User: Which surface of this MerR family transcriptional regulator from Lachnospiraceae does the minibinder cover?

Target: MDLMKITEVTEKFGISSRTRRYYEQVGLLQCERPSFEKYRFYDSENISRLKQIIVLRKMQIPIKDILRIYESQDMEILVQSFVRRIEEIALSGFGKR

Starting binder: PETKEERKRRHRMMVLRDQKTILRMMLAKLEAAGEGASKAERFAGFREVVEIMHPKLMAEDDTEGKKWEKAEMESLQQ

Expert: A mostly helical one. The binder's first two helices cover a hydrophobic stretch including the target's V55, M59, F82 and I86, while its third lies by the target's Y22, R57 and I63. All structures and binding effects here are computed, not measured. Each variant is compared with the template, the best design so far. Replaced residues are the binder's, and the partners they touch are the target's.

User: What does Q19F/H54Q do?

Expert: Q19 hydrogen-bonds to R85 and the K58 backbone and rests on M59; H54 touches F13, K51, I54 and V55. Predicted binding is essentially unchanged, so the template stays. The pose shifts, with F19 against K58, M59, I86 and I89, and Q54 keeping only F13 and K51. New hydrophobic contact may offset the losses.

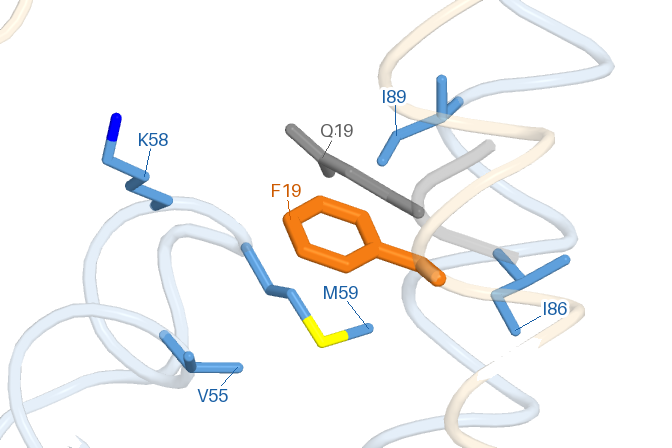
Q19F near the target's K58, M59, I86 and I89, with the old binder laid onto the new pose (old side chain gray, new orange, target residues blue). The close-ups each come from a single predicted structure, whose polar contacts are dashed; the description keeps to bonds found in a majority of the models.

User: And V50L/Q77K?

Expert: V50 sits against K51, Q52 and V55, and Q77 hydrogen-bonds to R18. The predicted effect is neutral, and neither is kept. L50 trades K51 for L56, while K77 finds no lasting partner, suggesting that the bond to R18 is dispensable.

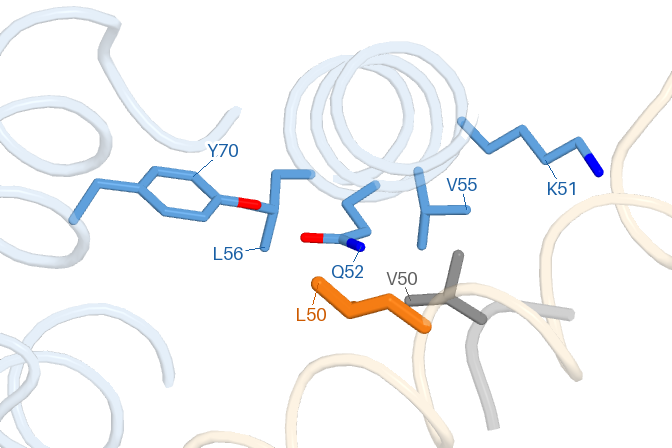
V50L among the target's K51, Q52, V55 and L56.

User: What about R24I/R42I?

Expert: R24 grazes I86, and R42 lies on M75. Predicted affinity falls, and the pair is dropped. The isoleucines make the same contacts, so these offer no explanation. Hydrophobic side chains may simply suit these peripheral positions poorly.

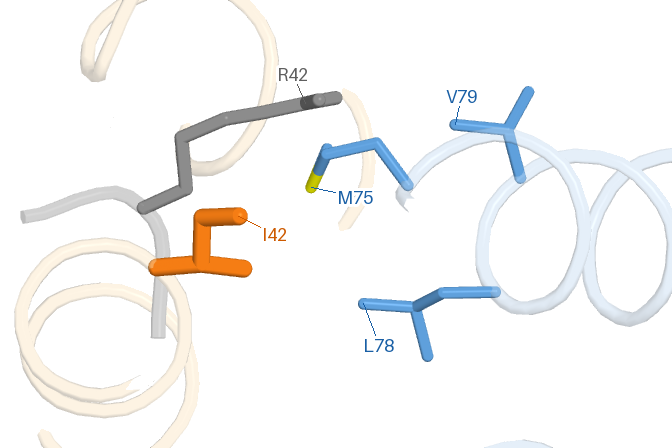
R42I near the target's M75, L78 and V79.

User: How does R12Q/R42E fare?

Expert: R12 has no regular partner, and R42 rests on M75. The modelled interaction holds about level, leaving the template in place. Q12 stays free and E42 still meets M75, so position 42 apparently needs no positive charge.

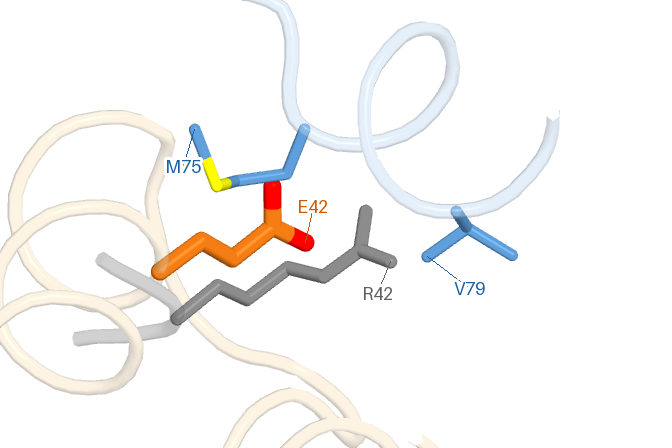
R42E beside the target's M75 and V79.

User: What happens with K20R/K66R?

Expert: K20 lies across I86 and I89, while K66 makes no lasting contact. Predicted binding is improved, and this becomes the template. R20 touches I89, R66 remains free, and the binder's L27 and M73 pick up V83 and I63, respectively. Both replacements preserve charge, so subtle repacking may be responsible, but neither can be credited alone.

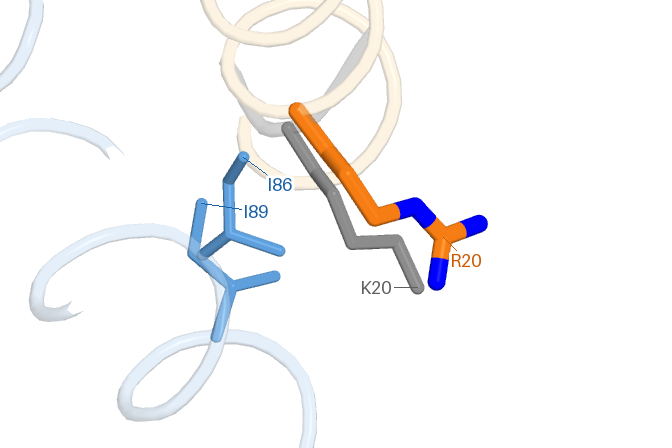
K20R by the target's I86 and I89.

User: What comes of I22M/E72M?

Expert: I22 touches M59. E72 forms a salt bridge with R57, lies against P62 and hydrogen-bonds to the I63 backbone. Predicted affinity falls sharply, so both are discarded. M22 retains M59, but M72 only brushes R57. Methionine cannot reproduce the carboxylate's polar bonds, which is the likelier cost.

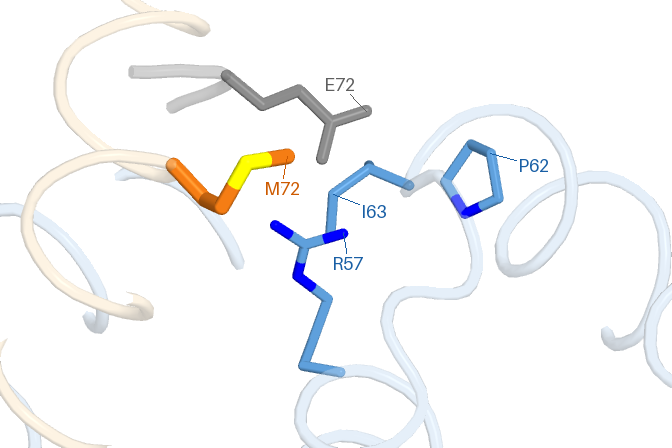
E72M with the target's R57, P62 and I63.

User: And R47D/H54W?

Expert: R47 rests on Q52, and H54 nestles among F13, K51, I54 and V55. The modelled interaction gets much weaker, and the template stands. D47 hydrogen-bonds to Q52 and W54 keeps the histidine's partners, but the binder's L57 loses M59 and its M58 loses F13. The bulky indole may displace its neighbours, though D47 could also contribute.

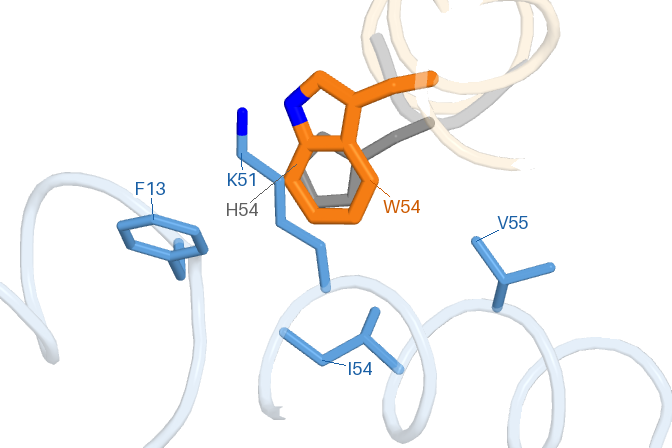
H54W amid the target's F13, K51, I54 and V55.

User: What does R9A/F43T change?

Expert: R9 has no steady partner, whereas F43 lies against Y70 and M75. The predicted effect is negative, so neither carries forward. A9 is also free, T43 hardly reaches M75, and the binder's F46 loses F82. Threonine is probably too small to fill the ring's space.

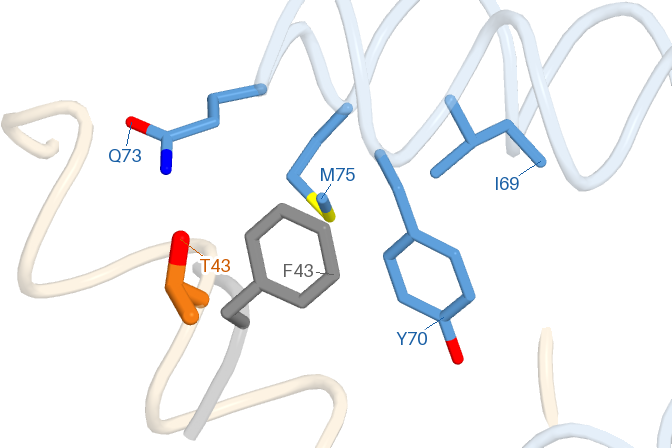
F43T near the target's I69, Y70, Q73 and M75.

User: How about L27R/R47E?

Expert: L27 contacts V79, F82 and V83, and R47 touches Q52. Predicted affinity rises, making this the template. R27 only skims V79 and V83, and E47 skims Q52. Elsewhere the binder's R12, L16 and D18 gain I89, I86 and M59, respectively, while its Q19 gives up its earlier hydrogen bonds. The first helix seems to settle differently, and an acid may suit the nearby target K51, but the two replacements' shares are unknown.

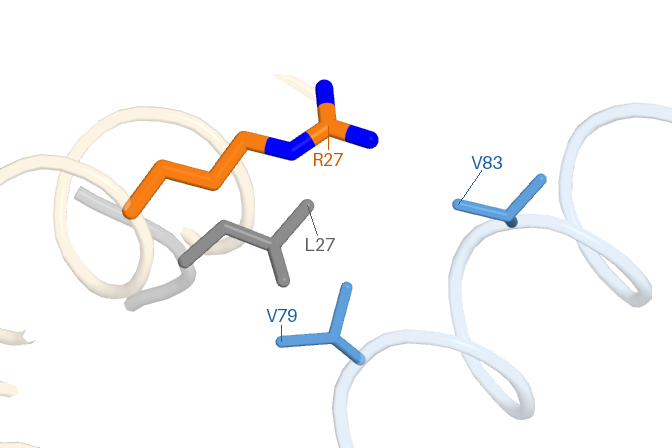
L27R near the target's V79 and V83, with the old binder laid onto the new pose.

User: What about Q19W/F46Y?

Expert: Q19 now touches M59 and I86 and hydrogen-bonds to the M59 backbone; F46 sits among Q52, L56, M75 and L78. Predicted binding is greatly reduced, and the pair is set aside. W19 keeps its partners and adds I61, F82 and R85, while Y46 bonds to Y70 but loses L56. A hydroxyl may fit poorly in this largely hydrophobic pocket, or tryptophan may crowd its site.

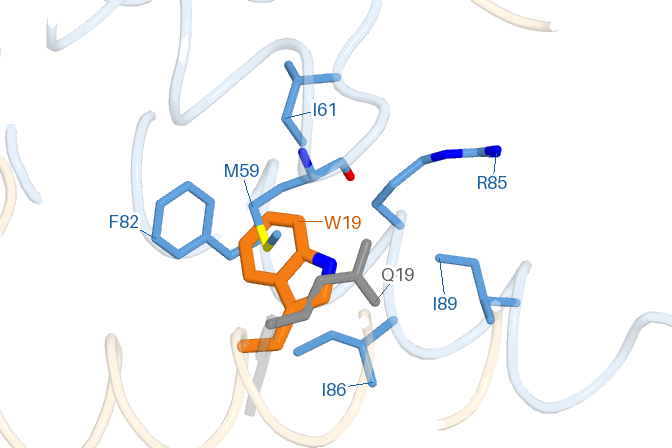
Q19W among the target's M59, I61, F82, R85 and I86.

User: And I22W/E69Q?

Expert: I22 lies on M59 and F82, and E69 has a salt bridge to R57 and a hydrogen bond to Y23. The modelled interaction gets weaker, so the template remains. W22 adds L78, but the binder's M26 loses L78 and V79. Q69 leaves R57 for the backbone of G14 and I15. Both the lost charge pair and the added bulk are plausible causes.

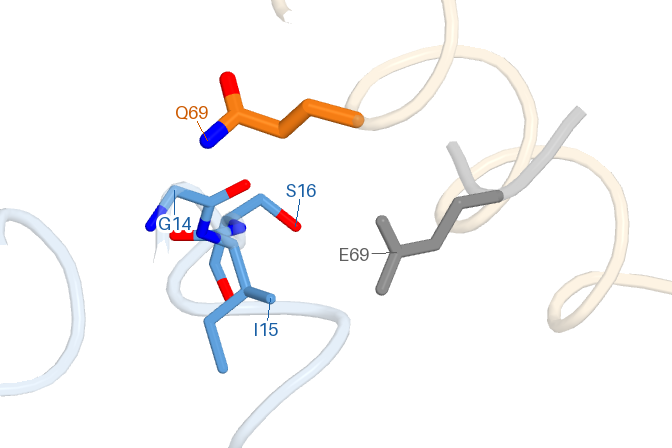
E69Q by the target's G14, I15 and S16, with the old binder laid onto the new pose.

User: What happens with I22R/W68V?

Expert: I22 contacts M59 and F82, and W68 lies along R57 and Q60. The predicted effect is strongly negative, and both are rejected. No reliable pose emerges, so the new contacts are unknown. Placing a charge on a hydrophobic patch or removing the broad indole could each be responsible.

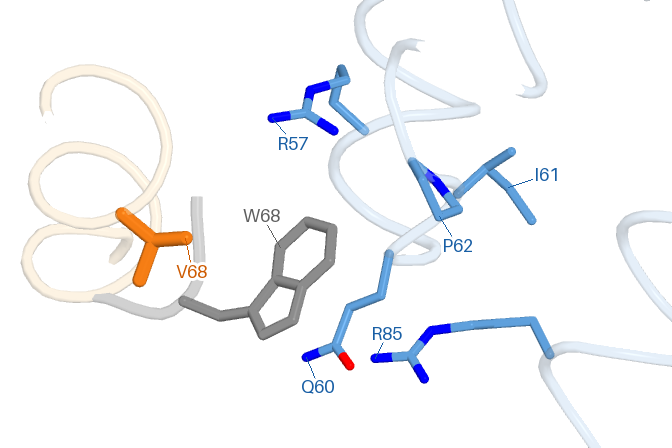
W68V near the target's R57 and Q60, with the variant laid onto the earlier design's pose.

User: How does D18S/I22L do?

Expert: D18 and I22 both touch M59, and I22 also meets F82. Predicted affinity falls, and neither is adopted. S18 keeps M59 and L22 adds V55, while the binder's M26 loses V79. These small changes explain little, although isoleucine's particular shape may matter.

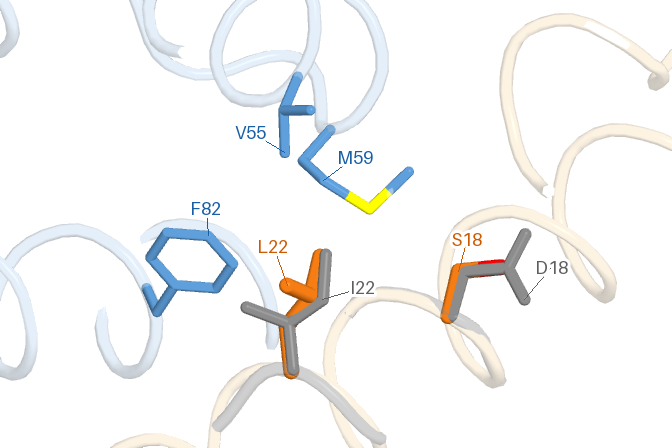
I22L and D18S with the target's V55, M59 and F82.

User: What about E47K/L57Y?

Expert: E47 grazes Q52, and L57 rests on V55 and M59. Predicted binding is reduced, so the template holds. K47 still grazes Q52 and Y57 adds K58, whose salt bridge passes from the binder's D62 to its E60. The binder's V50 also loses V55. The ring may disturb this packing, or the positive charge at 47 may be unfavourable.

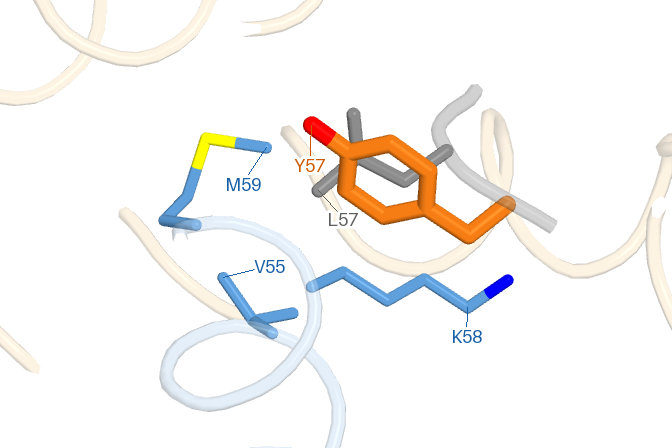
L57Y against the target's V55, K58 and M59.

User: And Q19L/G45L?

Expert: Q19 bonds to the M59 backbone and touches M59 and I86; G45 just brushes M75. Predicted affinity stays about the same, and neither is retained. L19 contacts M59, F82, R85 and I86, while L45 has no lasting partner. As with phenylalanine, hydrophobic packing at 19 seems to stand in for hydrogen bonding.

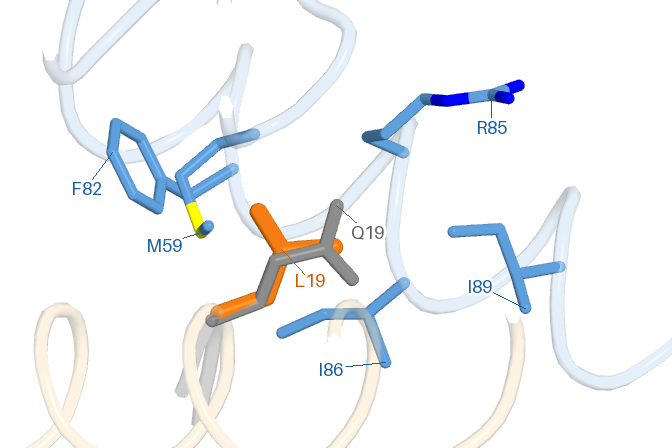
Q19L among the target's M59, F82, R85 and I86.

User: What does L57W/E72V do?

Expert: L57 lies on V55 and M59, and E72 engages R57, P62 and the I63 backbone. The modelled interaction weakens greatly, and the template is kept. W57 adds K58, but the binder's D62 loses its salt bridge there, and V72 has no steady contact. This echoes both the other ring at 57 and the other loss of E72, so each may contribute.

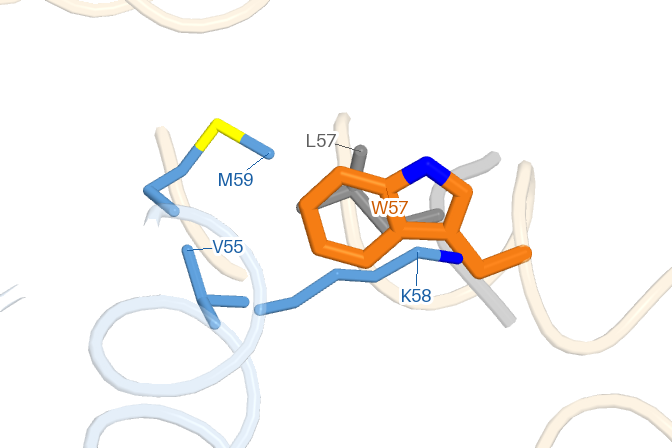
L57W beside the target's V55, K58 and M59.

User: Which design is best overall, and what does this target want?

Expert: The best carries K20R/L27R/R47E/K66R. Its predicted binding is far better than the starting binder's, and its modelled interface is confident.

Final binder: PETKEERKRRHRMMVLRDQRTILRMMRAKLEAAGEGASKAERFAGFEEVVEIMHPKLMAEDDTEGRKWEKAEMESLQQ

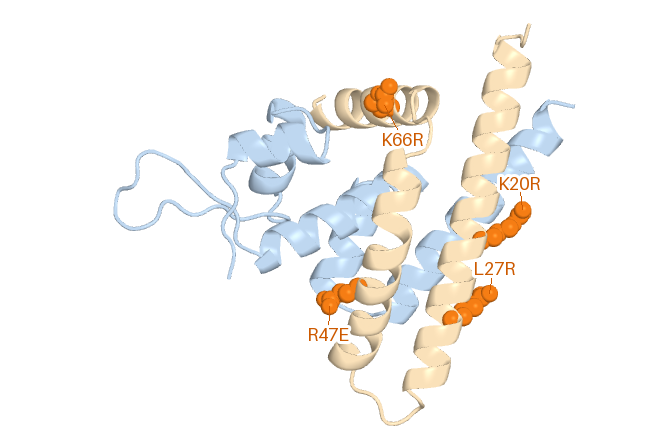
The whole final complex, with the target pale blue, the binder pale orange and side chains that differ from the start as orange spheres.

The predictions favor a closely fitted hydrophobic core, though with every replacement paired, single-position lessons are inferences. On the binder, that means isoleucine at 22 against the target's M59 and F82, leucine at 57 on V55 and M59, and phenylalanines at 43 and 46, by Y70 and L56 respectively. The binder's L16, L23, M26 and V50 extend this surface.

Around it, the predictions favor acids facing the target's basic residues: the binder's E69 and E72 at R57, D62 at K58 and E51 at K51, with its W68 lying along R57. Arginines at binder positions 20, 27 and 66 and glutamate at 47 are favored in their pairs, despite little direct contact. Position 19 appears to accept glutamine, leucine or phenylalanine.

They disfavor removing the acid at 69 or 72, shrinking 43 or 68, replacing I22, adding a hydroxyl at 46, and placing tryptophan at 19 or 54 or a large ring at 57. On this surface, touching more target residues does not by itself improve predicted binding.